Client: My target is a thioesterase domain-containing protein from Actinomycetota, and the site is a patch of strands with neighboring loops.

The target sequence is: MDNTDLSSGLIGMLGIRVVSVDADSCVLSWTTGPEHFQPVGITHGGVFCAAVETAASIAAGAWFGDRGQVVGTSNHTEFLRPVREGTMTATAIPVHRGRSQQLWDVAITDEQGRLVSTGRVRLANLPG

My starting nanobody is: QVQLQESGGGLVQPGGSLRLSCAASGFDFDDYLMYWVRQAPEKGLEWVSVIFPISGSSYYADSVKGRFTVSRDNAKNTLYLQMNSLKPEDAAQYYCAKNNGPGLSISDLVRGQGTQVTVSS

Here is the predicted structure of the unmutated complex.
Amino acid sequence: MDNTDLSSGLIGMLGIRVVSVDADSCVLSWTTGPEHFQPVGITHGGVFCAAVETAASIAAGAWFGDRGQVVGTSNHTEFLRPVREGTMTATAIPVHRGRSQQLWDVAITDEQGRLVSTGRVRLANLPG
Amino acid sequence: QVQLQESGGGLVQPGGSLRLSCAASGFDFDDYLMYWVRQAPEKGLEWVSVIFPISGSSYYADSVKGRFTVSRDNAKNTLYLQMNSLKPEDAAQYYCAKNNGPGLSISDLVRGQGTQVTVSS
Repeated sequence: MDNTDLSSGLIGMLGIRVVSVDADSCVLSWTTGPEHFQPVGITHGGVFCAAVETAASIAAGAWFGDRGQVVGTSNHTEFLRPVREGTMTATAIPVHRGRSQQLWDVAITDEQGRLVSTGRVRLANLPG
Repeated sequence: QVQLQESGGGLVQPGGSLRLSCAASGFDFDDYLMYWVRQAPEKGLEWVSVIFPISGSSYYADSVKGRFTVSRDNAKNTLYLQMNSLKPEDAAQYYCAKNNGPGLSISDLVRGQGTQVTVSS
């Protein structure tokens, strides 16, 4: 498993970085601002979807380990509070970790600890 | 400003049940994950459960899963913990808590004064 170098691709473009990861959790952080805005001037919901997907995928990969790879198969993300600017933290929480599938919840909180967004990701375990 | 007032603790025999309550004020209860944590004598804090504000999704430490149920009543700004099949290992001071920053770590929580649960025959 890479040591979570997110400096390239979509996640790198969004400025999302890994704070911590182990088999039971993943914590990401980023500062949302004008480069993340949708046209009306608040953080685009897609940014939260990307953070949800990434936190779950990293955590699921860490748990599955050397048994193979893990790929996301669905992402359901709720947007609970509009955000313009500030530091966001995404934390992945395991729901189910089975032989062929995993299910992870992700909570995204603001600097005050308010829940801004939450998501659930299903992933497939690909042995090998 | 943030006030968390736990109640419902007491003495119970092994296998018994207790229901803890936590009255919250001084913040918008519906915006925060709420937690139960506990501390036995000479031990560190142990998280017990967490519940999401709107969805009501709840999570439990393995040691209490299947025996404890967390719930919340957002209209009353109240958090509950139903504790069934209590064991001597569950004896502890139980705290209601909310996160005091972006992290979900137990060290970042604001706690009330707690309520004592004692399990003995």

How do they meet?

Consultant: Every structure and binding effect here is computed, not measured. Numbering runs sequentially along each chain, without an antibody scheme. The binder's Leu33, Phe52 and Pro53 surround target Leu115, while its Tyr59 meets target Ile93 and Asp105. Its Asp31 and Tyr32 lie against target Arg114, and its CDR3 loop reaches from target Gly113 to Thr91.

Client: What about aspartate in place of Leu104, the CDR3 residue resting on target Thr91?

Consultant: Predicted affinity is much lower, and no reliable binding arrangement emerges. Partly burying a charge where leucine packs is probably costly.

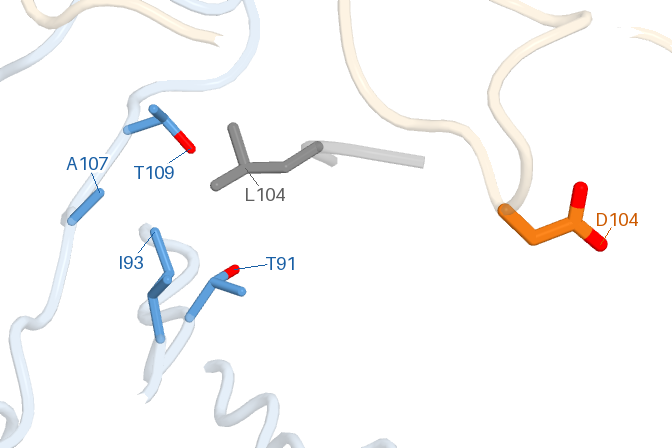
Aspartate (orange) in place of Leu104 (gray), overlaid on the earlier pose, with target Thr91, Ile93, Ala107 and Thr109 (blue). These views use one predicted model apiece and draw its polar contacts as dashes; the description keeps to bonds found in a majority of the models.

Client: And aspartate in place of Gly101, with arginine in place of Pro102? In CDR3, the glycine grazes the target's Asp110 to Gly113 turn; the proline touches target Glu111 and hydrogen-bonds through its backbone to Thr109.

Consultant: This variant is predicted to bind much more weakly. It finds no convincing fit. Replacing glycine and proline may distort the loop, though either swap could be responsible.

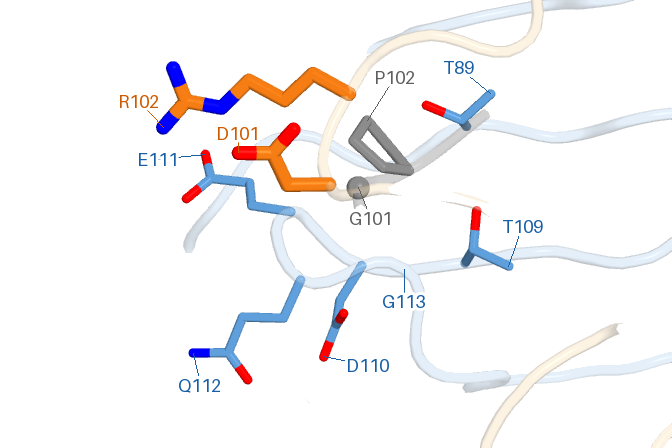
Aspartate and arginine in place of Gly101 and Pro102, with target Thr89 and Thr109 through Gly113.

Client: Valine in place of Ile54, and threonine in place of Ser58? Neither original CDR2 residue touches the target consistently.

Consultant: Predicted affinity is higher, making this the current lead. Val54 packs against target Leu80, while Thr58 makes no lasting contact. Binder Tyr32 gains a hydrogen bond to target Gln112's backbone, and binder Pro102 meets target Thr89. The added hydrophobic packing may help, but neither swap is isolated.

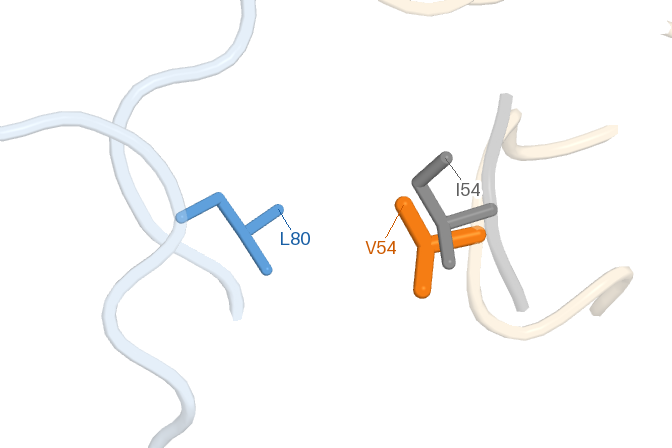
Valine in place of Ile54, with target Leu80.

Client: Histidine in place of Tyr32 in CDR1? Besides that hydrogen bond, the tyrosine lies against target Gly113 and Arg114.

Consultant: Predicted affinity is far lower than the current lead's. No dependable complex forms, perhaps because the smaller, more polar ring covers this turn poorly.

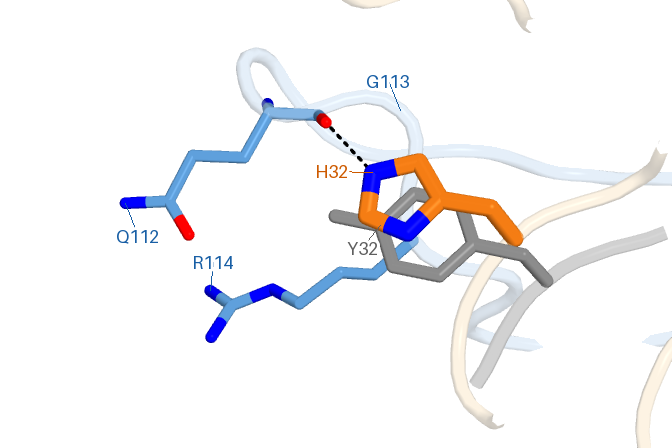
Histidine in place of Tyr32, with target Gln112, Gly113 and Arg114.

Client: Arginine in place of Asn99, plus glycine in place of Pro102? The CDR3 asparagine hydrogen-bonds to target Gly113's backbone; the proline contacts target Thr89, Thr109 and Glu111.

Consultant: The pair is predicted to bind far more weakly, with no clear placement. Arginine may be too long for that close approach, or glycine may loosen the loop.

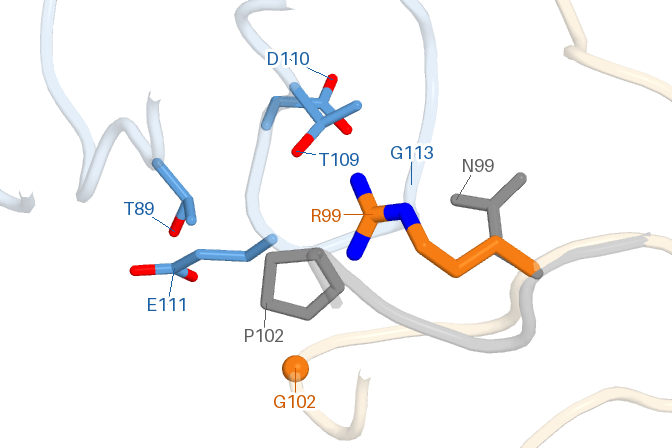
Arginine and glycine in place of Asn99 and Pro102, overlaid on the earlier pose, with target Thr89, Thr109, Glu111 and Gly113.

Client: Glycine in place of Asp31? This CDR1 aspartate forms a salt bridge with target Arg81, leans on Arg114 and shares a backbone hydrogen bond with Leu115.

Consultant: Predicted affinity is lower. Only the backbone bond survives there, and the recently gained contacts with target Gln112 and Thr89 disappear. A negative side chain likely suits these positive arginines.

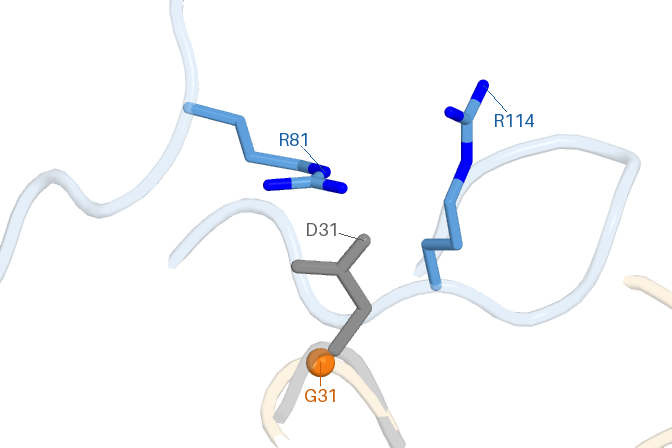
Glycine in place of Asp31, with target Arg81 and Arg114.

Client: Tyrosine in place of Phe52, with threonine in place of Leu104? The CDR2 phenylalanine covers target Ile93, Ala107 and Leu115; the leucine touches target Thr91.

Consultant: That variant is predicted to bind much more weakly. Its position is unresolved. Both swaps add hydroxyls, which may be hard to bury around this hydrophobic patch.

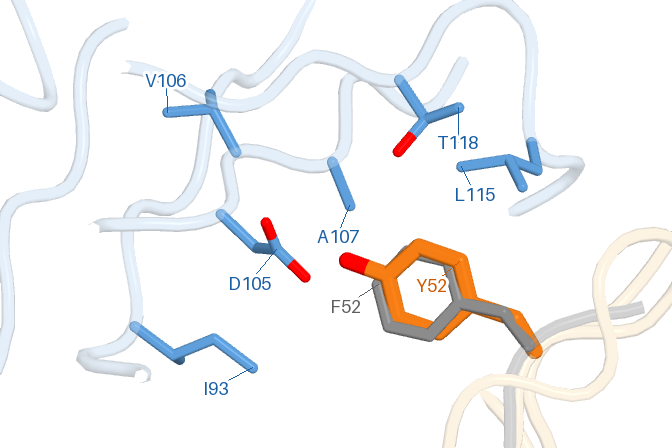
Tyrosine in place of Phe52, with target Ile93, Ala107 and Leu115.

Client: What of methionine in place of Phe52, on that same patch, and asparagine in place of Gly101, which skims the target's turn?

Consultant: Predicted affinity is far lower, without a trustworthy structure. The patch may need a flat ring, or the turn may leave room only for glycine.

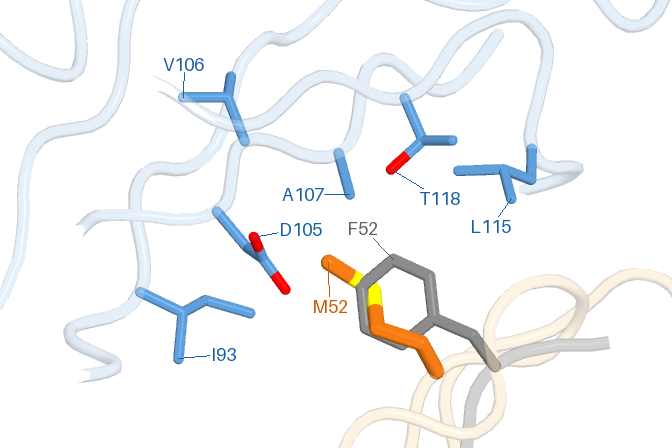
Methionine in place of Phe52, with target Ile93, Ala107 and Leu115.

Client: Suppose asparagine in place of Gly101 comes instead with tryptophan in place of Asp31, the partner of target Arg81?

Consultant: It is predicted to bind far more weakly and has no settled fit. Tryptophan cannot make the salt bridge, and asparagine may crowd the turn.

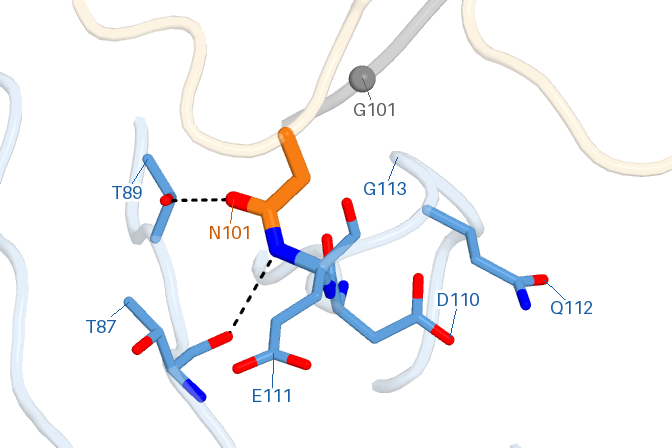
Asparagine in place of Gly101, with target Thr87, Thr89 and Asp110 through Gly113.

Client: Tyrosine in place of Val54, which touches target Leu80, and histidine in place of Gly101 beside the turn?

Consultant: Here predicted affinity is lower. Tyr54 reaches target Leu80 and Leu115, while His101 brushes target Glu111 and Gly113. CDR3 loses its hydrogen bonds to target Gly113 and Thr109, and its Leu104 moves from target Thr91 to Val19. That disturbance plausibly outweighs the extra packing.

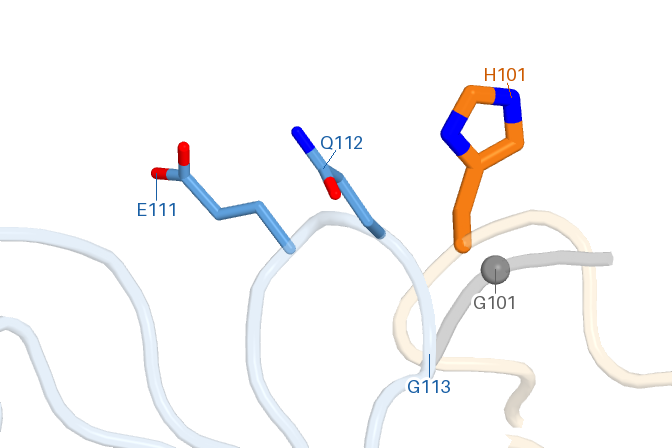
Histidine in place of Gly101, with target Glu111, Gln112 and Gly113.

Client: Glutamine in place of Asn99, with glycine in place of Pro102? The originals supply those two hydrogen bonds.

Consultant: The variant is predicted to bind more weakly. Gln99 merely rests against target Gly113, and Gly102's backbone bonds to target Thr89 instead of Thr109. Asparagine's shorter reach and proline's stiffness may both matter.

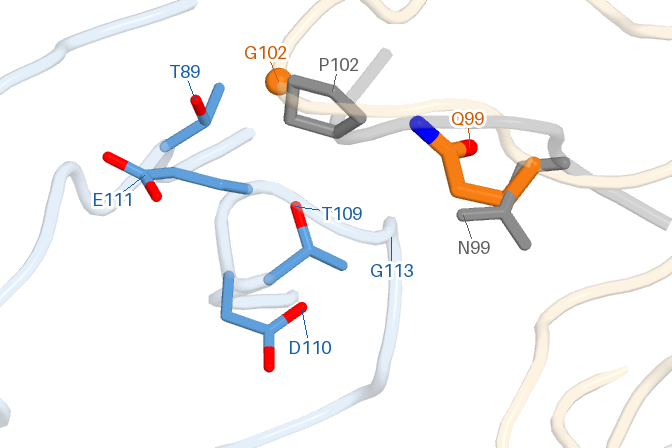
Glutamine and glycine in place of Asn99 and Pro102, with target Thr89, Thr109, Glu111 and Gly113.

Client: Threonine in place of Tyr32, which lies along target Gln112 to Arg114?

Consultant: Predicted affinity is much lower, with no credible docking. Together with the histidine result, this suggests the turn needs a large aromatic side chain over it.

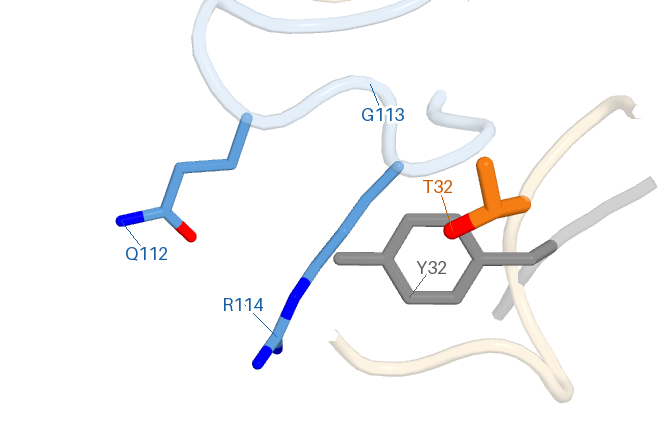
Threonine in place of Tyr32, with target Gln112, Gly113 and Arg114.

Client: Threonine in place of Pro102, and valine in place of Ile106? The proline meets target Thr89, Thr109 and Glu111; the CDR3 isoleucine has no regular partner.

Consultant: This is predicted to bind much more weakly. The nanobody shifts, Thr102 holds no stable contact, and CDR3 loses its bond to target Gly113 and its packing against Thr91. Binder Leu33 gains target Ala107, and binder Asp62 forms a salt bridge with target Arg97, apparently without compensating. Proline may brace the loop.

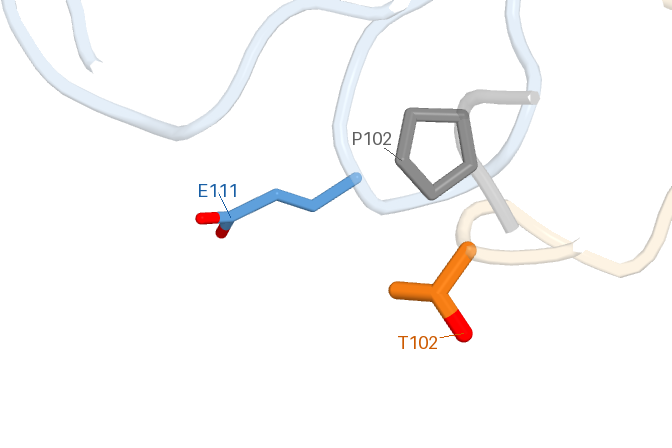
Threonine in place of Pro102, with the old binder overlaid on the new pose and target Glu111 drawn.

Client: Phenylalanine in place of both CDR1's Leu33 and CDR3's Leu104, which touch target Leu115 and Thr91 respectively?

Consultant: Predicted affinity is far lower, and the complex is poorly defined. A rigid ring may be too bulky at either position.

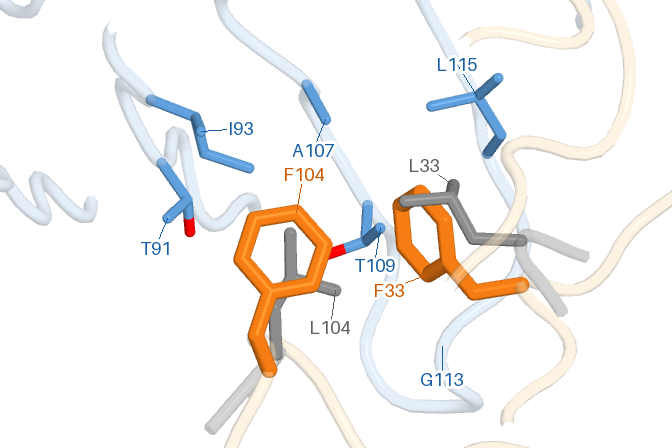
Phenylalanine in place of Leu33 and Leu104, with target Thr91, Ile93 and Leu115.

Client: Threonine in place of Ser55, a CDR2 residue without lasting target contact?

Consultant: It is predicted to bind more tightly and becomes the current lead. Thr55 only grazes target Thr118, while binder Tyr32 loses its bond to target Gln112 and binder Pro102 leaves target Thr89. These contacts do not explain the gain.

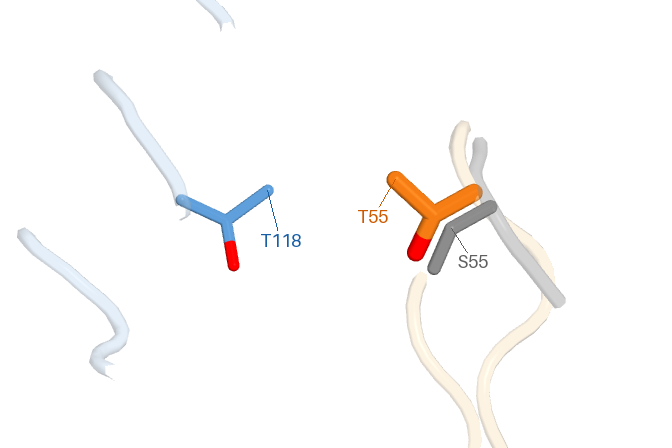
Threonine in place of Ser55, with target Thr118.

Client: Isoleucine in place of Leu33, against target Leu115, and methionine in place of Leu104, against target Thr91?

Consultant: Predicted affinity is higher, so both join the current lead. Ile33 keeps target Leu115, and Met104 spans target Thr91 and Ile93. Flexible methionine may follow the strand better, though isoleucine could also contribute.

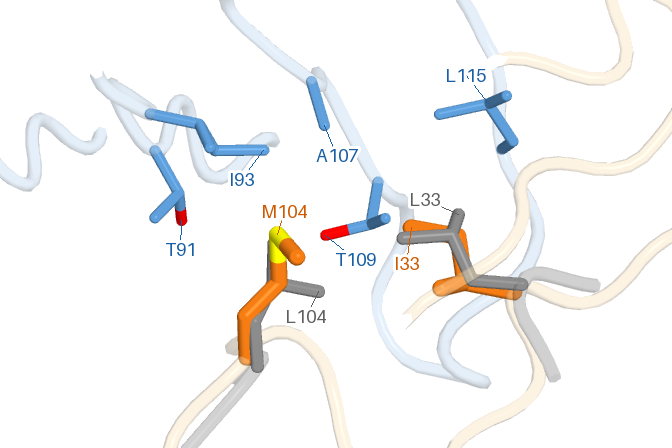
Isoleucine and methionine in place of Leu33 and Leu104, with target Thr91, Ile93 and Leu115.

Client: Valine in place of Pro53, which also sits against target Leu115?

Consultant: That swap is predicted to bind much more weakly, leaving no reliable fit. Valine is also hydrophobic, so proline probably matters for shaping CDR2.

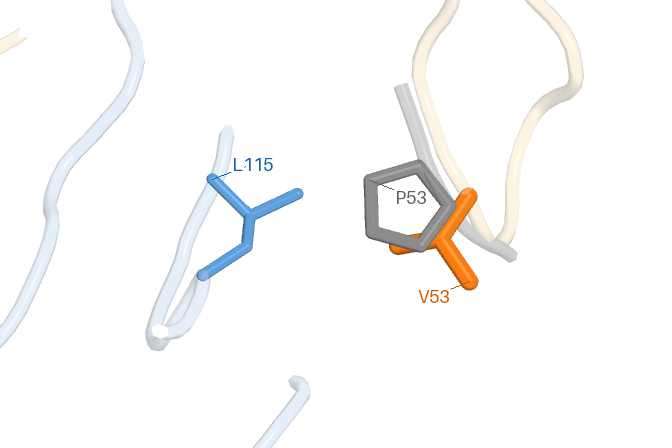
Valine in place of Pro53, with target Leu115.

Client: Asparagine in place of Asp108, a CDR3 residue with no persistent target contact?

Consultant: Predicted affinity is higher, and the swap stays. Asn108 likewise has no steady partner, but the backbone bond to target Thr109 passes from binder Pro102 to Gly103. Removing the charge may let the loop settle differently.

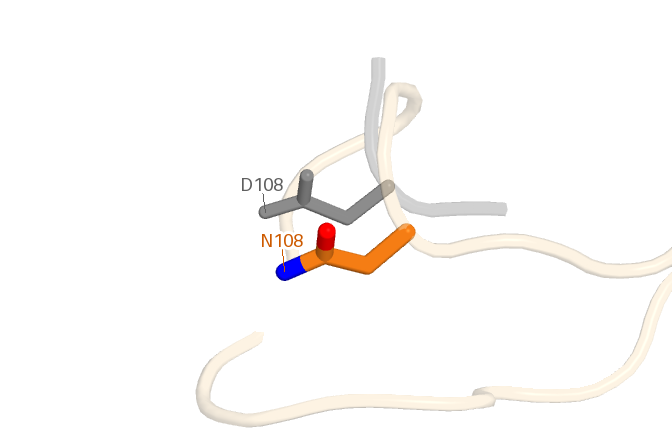
Asparagine in place of Asp108, with no target residue near enough to draw.

Client: Which design comes out best overall?

Consultant: That one, carrying Ile33, Val54, Thr55, Thr58, Met104 and Asn108. It is predicted to bind far more tightly than the start, with a confidently modelled interface.

Its sequence is: QVQLQESGGGLVQPGGSLRLSCAASGFDFDDYIMYWVRQAPEKGLEWVSVIFPVTGSTYYADSVKGRFTVSRDNAKNTLYLQMNSLKPEDAAQYYCAKNNGPGMSISNLVRGQGTQVTVSS

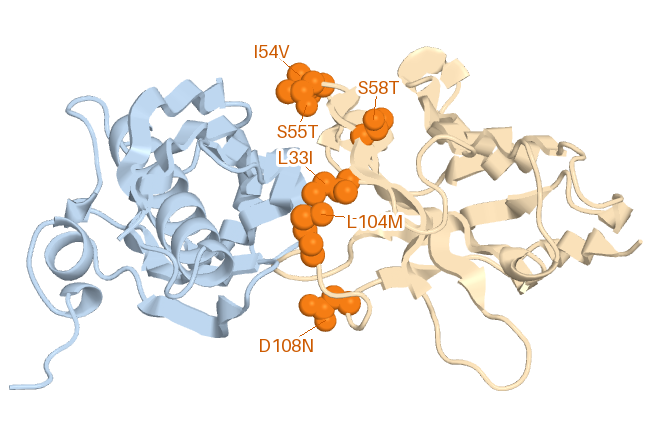
The final complex, with the target pale blue, the binder pale orange and side chains changed from the start as orange spheres.

Client: So what does this target want from a binder?

Consultant: The predictions favor closely fitted hydrophobic groups: the binder's Phe52, Pro53 and Ile33 around target Leu115, its flexible Met104 across target Thr91 and Ile93, and its small Val54 on target Leu80. Around these, they favor the binder's acidic Asp31 opposite target Arg81, its aromatic Tyr32 and short, polar Asn99 at target Gly113, and a CDR3 backbone bond to target Thr109. Binder Tyr59 keeps a hydrogen bond to target Asp105, though no swap tests it.

They disfavor shrinking binder Tyr32, removing Asp31's charge, replacing Pro53 or putting aspartate at 104. Paired swaps suggest, less directly, keeping binder Gly101 and Pro102, and avoiding hydroxyls at 52 and 104 or bulky rings at 33 and 104.